# Substitutions in a minibinder against dihydrofolate reductase

The target is dihydrofolate reductase: MVASLDGFIARKDGRVDWLETADDYAAGEAMDPASIASFLESIGCYVMGSRTYETALDFEAKGFGWAYGDKPVFVLTRRILPRTRATVEFCDGDLARLVNERLRPAYGSIWVAGGGSLAGACLRLGLADEIRYFIVPVLIGEGISFFESLHRDIALHLAEIKAYKNGMTALRYDVRRAPASPHVPKS

The starting minibinder: QSKFEKILKILLKYLKGFEKRFKEFLEAYKNSDFKDKDDLYDFATKFFIKVFLQIMRYDSVIIKKR

All structures and effects on binding described here were computed, and none was measured.

## The third helix and the loop after it

The first step was Arg57→Ala/Asp59→Asn. Binder Arg57 lay against target Val16, and Asp59 against target Trp111 and Ala113. The predicted effect was neutral, so the starting design remained the current lead. Ala57 only grazed the target, while Asn59 kept the aspartate's contacts, suggesting that neither charge was essential.

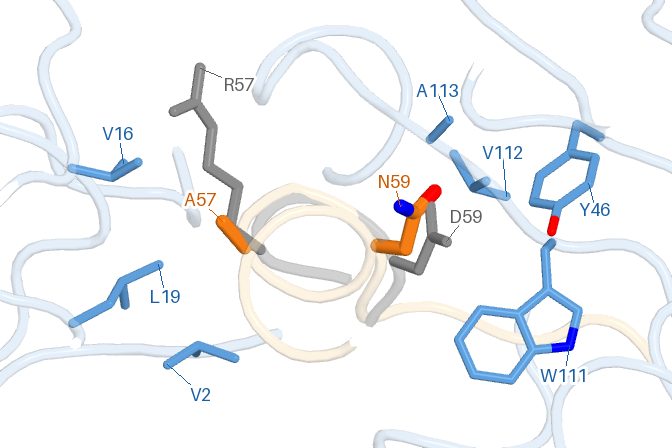
Arg57→Ala/Asp59→Asn near target Val16, Trp111 and Ala113, with old side chains gray, new ones orange and target residues blue. Only one of the repeated predictions is pictured each time, with dashes for its possible hydrogen bonds; the discussion ignores those that don't recur across predictions.

Next came Tyr14→Phe/Tyr58→Arg/Asp59→Asn. Tyr14, in the binder's first helix, touched target Ala37 and Leu40, while Tyr58 touched target Ile9. The predicted effect was positive, and all three substitutions entered the current lead. Phe14 stayed on Leu40, Arg58 made little contact, and binder Leu53 and Gln54 reached target Val2 and Leu19, respectively. The helix may have settled more snugly, but no single substitution could be credited.

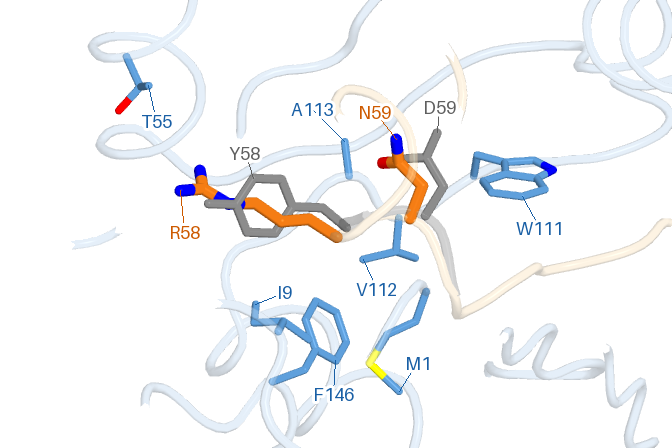
Tyr58→Arg/Asp59→Asn beside target Ile9, Trp111 and Ala113.

## The strand and its tail

Arg66→Asn replaced the binder's last residue, which formed a salt bridge with target Asp129 but sat close to target Arg104 and Arg177. Predicted binding was essentially unchanged, and the substitution was not kept. Asn66 merely brushed Arg104, so the lost attraction and the relieved repulsion may have cancelled.

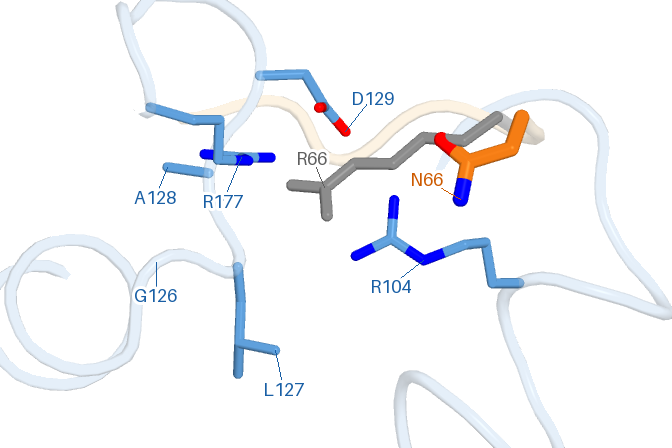
Arg66→Asn near target Arg104, Asp129 and Arg177.

In Arg57→Leu/Ile62→Gln, the helical arginine had touched target Val2 and Val16, and the strand isoleucine target Trp111, Glu130 and Arg132. This step had a negative predicted effect. Leu57 kept the packing but lost a backbone hydrogen bond to Val2, while Gln62 left Arg132 and bonded to target Ser109. A polar group may suit this surface less well than isoleucine, though either substitution could have been responsible.

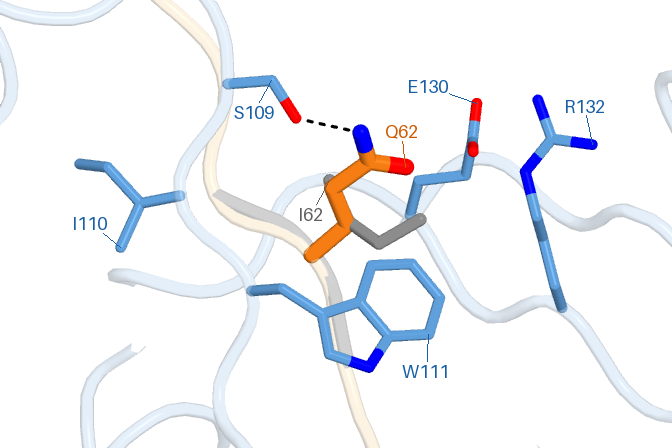
Ile62→Gln among target Ser109, Trp111, Glu130 and Arg132.

## The first helix and the loops

Ile7→Leu/Gly17→Asn/Lys65→Ile changed a helical residue on target Pro33, a loop glycine skimming target Phe64 to Trp66, and a tail lysine backbone-bonded to target Gly108. The predicted effect was negative. Leu7 stayed on Pro33, Asn17 made a backbone bond with Trp66, and Ile65 traded its Gly108 bond for packing on target Arg104 and Ile110. Contacts lost around the binder's third helix may have outweighed these gains.

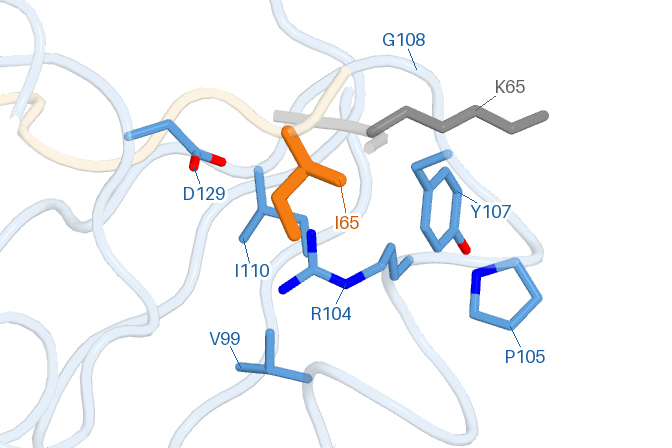
Lys65→Ile near target Arg104, Gly108 and Ile110.

Phe18→Asn replaced a binder loop residue whose ring lay along target Phe64 to Ala67. Its predicted effect was positive, and it joined the current lead. Asn18 still touched Phe64 and also hydrogen-bonded to its backbone. Loops often expose unpaired backbone groups, which a small amide can probably satisfy better than a ring.

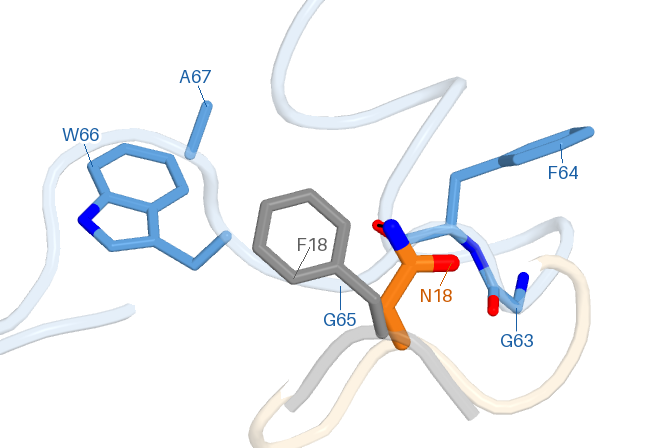
Phe18→Asn beside target Phe64, Gly65, Trp66 and Ala67.

## Along the strand

Before Gln54→Tyr/Ser60→Tyr, the helical glutamine touched target Leu19, while the serine opening the binder's strand touched target Met1 and made a backbone bond with target Arg132. The predicted effect was strongly positive, and the current lead took both tyrosines. Tyr54 covered target Val16 and Leu19. Tyr60 lay against target Met1, Ala113 to Gly116, Ala119 and Phe146, its backbone now bonded to target Val112. Glycine-rich surfaces leave room for a flat ring, so added burial probably helped, though the tyrosines' shares were not separated.

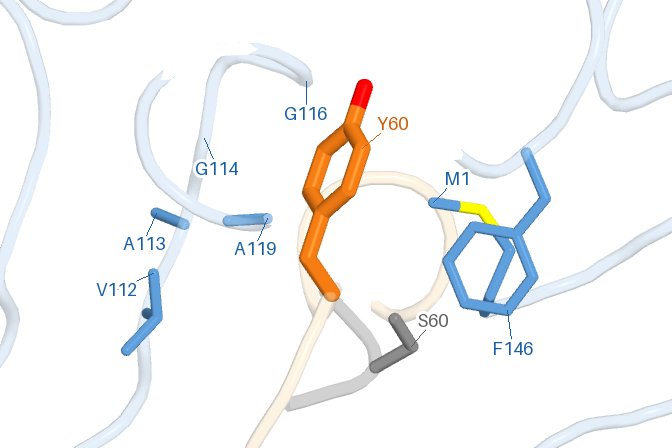
Ser60→Tyr among target Met1, Gly114, Gly116, Ala119 and Phe146.

Val61→Gly/Ile63→Ser altered two strand residues on the target's hydrophobic side chains: Val61 on Val112, Leu123 and Phe147, and Ile63 on Val99, Ile110, Val112 and Leu127. A large negative effect was predicted. The binder shifted, and both positions lost their backbone pairing with the target. Removing so much nonpolar surface probably unseated the strand.

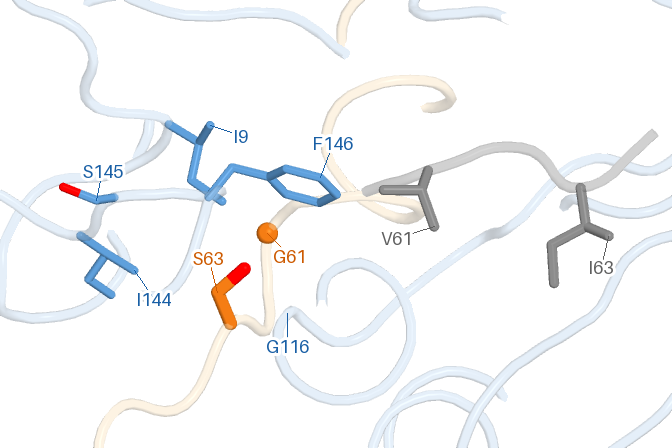
Val61→Gly/Ile63→Ser near target Ile9, Gly116 and Ile144, with the old binder laid onto the new pose.

Gly17→Asn/Ile62→Glu/Ile63→Ser changed the loop glycine and both strand isoleucines, of which Ile62 now rested on target Phe39 and Arg132. The predicted effect was strongly negative. The binder again moved, leaving Glu62 on target Thr55 and Phe59 and Ser63 almost free. The more polar strand apparently could not hold its place.

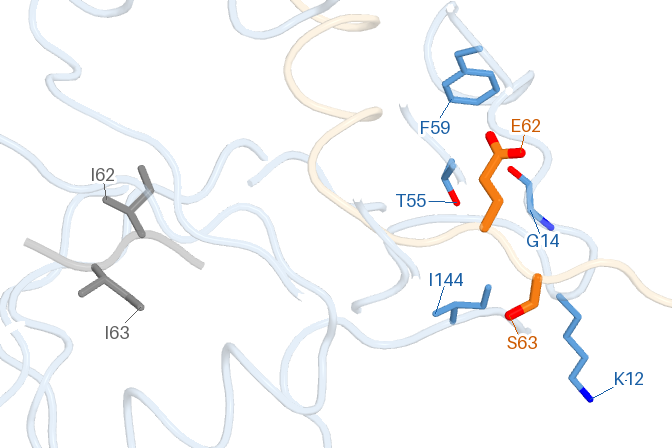
Ile62→Glu/Ile63→Ser near target Thr55, Phe59 and Ile144, with the old binder laid onto the new pose.

Lys65→Ile then came alone, at the tail position touching target Gly108. It made no appreciable difference to predicted binding and was not adopted. Ile65 kept both the packing and the backbone bond, suggesting that the main chain mattered most here.

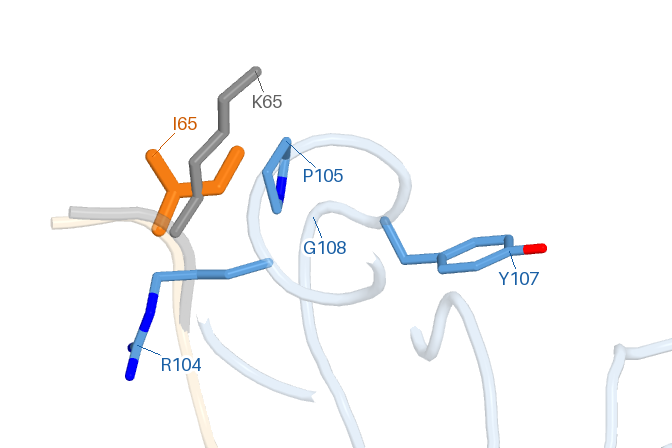
Lys65→Ile beside target Arg104, Pro105 and Gly108.

Gly17→Asn/Ile62→Glu revisited the glycine near target Gly65 and the isoleucine on target Phe39 and Arg132. The predicted effect was large and negative. Asn17 gained a backbone bond with Gly65. Glu62 retained the strand pairing but left Phe39 and Arg132 and sat near target Glu130. Charge repulsion and lost packing were plausible causes, although Asn17 could not be cleared.

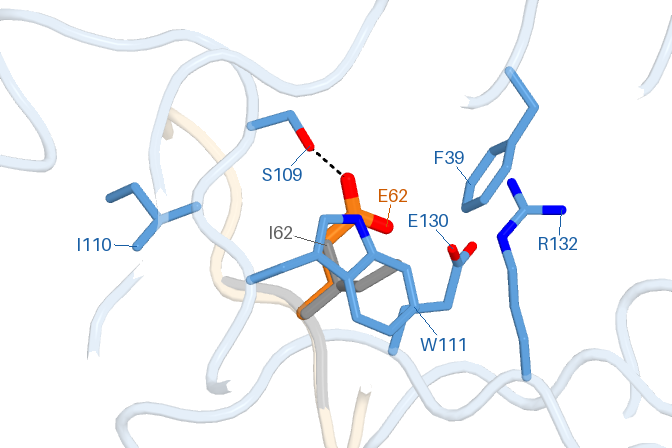
Ile62→Glu among target Phe39, Trp111, Glu130 and Arg132.

Ile7→Leu/Ile63→Ser combined the helical position on target Pro33 with the strand position between target Val99, Ile110, Val112 and Leu127. Here the predicted effect was sharply negative. Leu7 kept its contact, while Ser63 hydrogen-bonded to target Arg104 and the Leu127 backbone but lost most of the packing. The new bonds probably could not repay an emptied hydrophobic pocket.

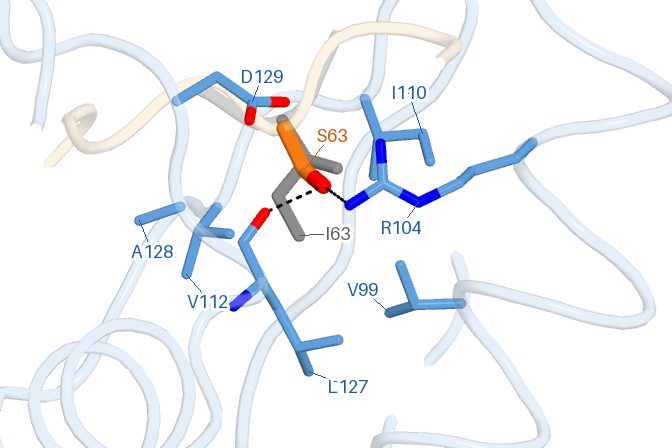
Ile63→Ser among target Val99, Arg104, Ile110 and Leu127.

## The helical faces

Arg21→Ser/Phe48→His/Tyr54→Val involved the binder's second and third helices. Arg21 touched target Phe64, Phe48 target Pro33 and Ile36, and Tyr54 target Val16 and Leu19. The predicted effect proved strongly negative. Ser21 and Val54 made no lasting contact, and His48 presented a more polar ring to the same nonpolar partners. Each could have reduced hydrophobic burial.

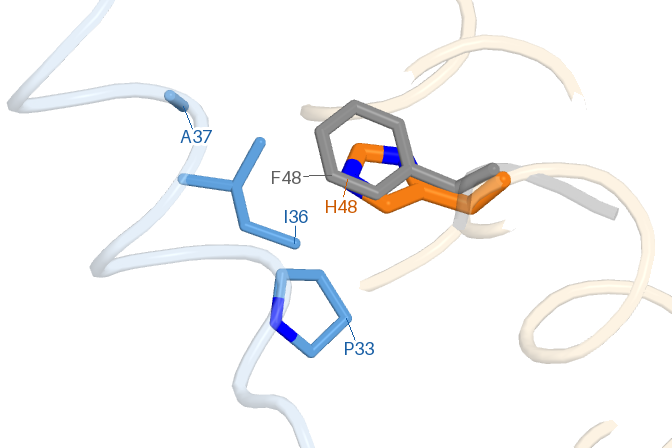
Phe48→His against target Pro33, Ile36 and Ala37.

Lys13→Arg changed a first-helix residue that only just reached target Glu41. Its predicted effect was negative. Arg13 formed a salt bridge with Glu41, but contacts slipped elsewhere, including binder Arg21 on target Phe64 and binder Tyr60 on target Met1. The local contacts did not explain the result.

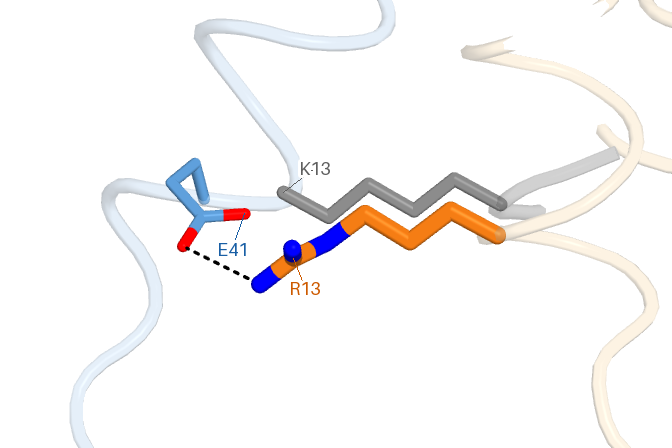
Lys13→Arg beside target Glu41.

## The strand's two ends

Val61→Gly, on its own, removed the side chain lying on target Val112, Leu123, Ala128 and Phe147. The predicted effect was neutral, and the current lead kept valine. Gly61 preserved the backbone bond with Val112, and binder Tyr60 now packed on that residue, perhaps compensating. This pointed to Ile63→Ser as the likelier cause when the two together displaced the binder.

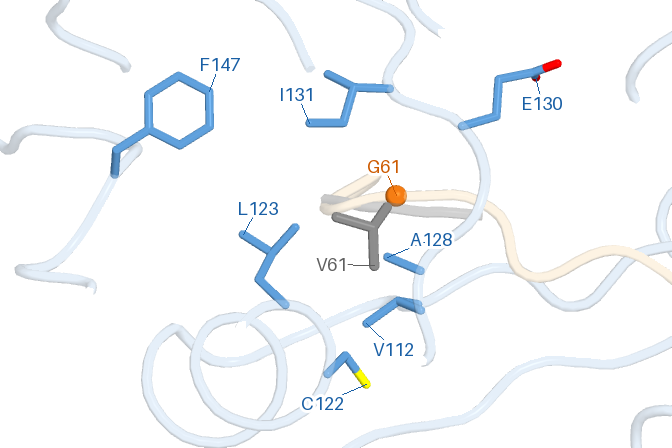
Val61→Gly near target Val112, Leu123, Ala128 and Phe147.

Tyr60→Asn/Lys65→Tyr/Arg66→Thr replaced the ring on the target's glycine-rich stretch and the tail residues touching target Gly108 and Asp129. A strongly negative effect was predicted. Asn60 kept target Met1 and Phe146 but lost Ala113 to Gly116, Tyr65 added packing on target Arg104 and Pro105, and Thr66 lost contact. Since single tail substitutions had been neutral, the missing ring was the likeliest cause.

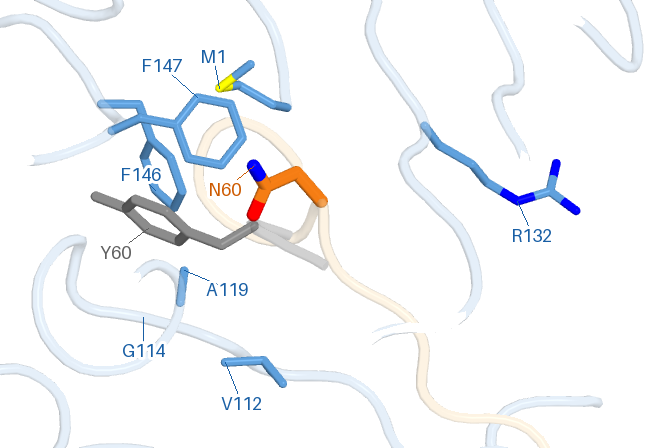
Tyr60→Asn near target Met1, Gly114, Ala119 and Phe146.

## The whole interface

The best design carried Tyr14→Phe/Phe18→Asn/Gln54→Tyr/Tyr58→Arg/Asp59→Asn/Ser60→Tyr. It was predicted to bind far better than the starting design, with a confidently modelled interface.

Its sequence: QSKFEKILKILLKFLKGNEKRFKEFLEAYKNSDFKDKDDLYDFATKFFIKVFLYIMRRNYVIIKKR

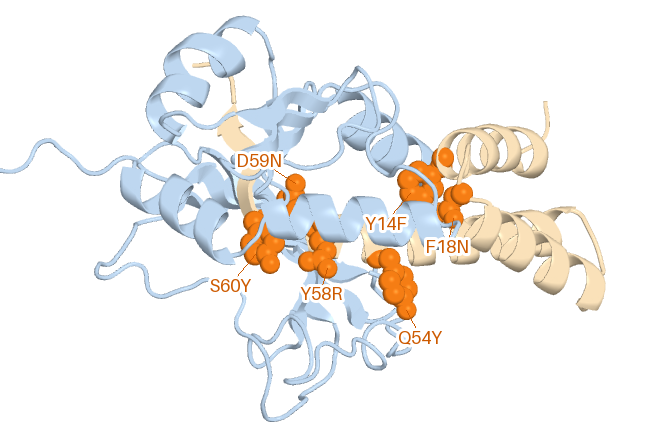
The final complex, with the target pale blue, the binder pale orange and the side chains that differ from the start as orange spheres.

The predictions favor a binder strand that pairs with the target's backbone and buries large side chains: an aromatic ring at binder position 60 against target Ala113 to Gly116, and hydrophobic residues at 62 and 63, the latter between target Val99, Ile110, Val112 and Leu127. On the third helix, they favor keeping aromatics at 48 and 54, over target Pro33/Ile36 and Val16/Leu19, respectively. Most of this evidence came from combined substitutions, whereas the preference for asparagine at 18, bonded to the target's Phe64 backbone, was isolated.

Binder positions 61, 65 and 66 each tolerated a substitution. The predictions argue against serine at 63, polar residues at 62 (especially an acid beside target Glu130), arginine at 13, and trading buried nonpolar surface for an extra hydrogen bond along the strand.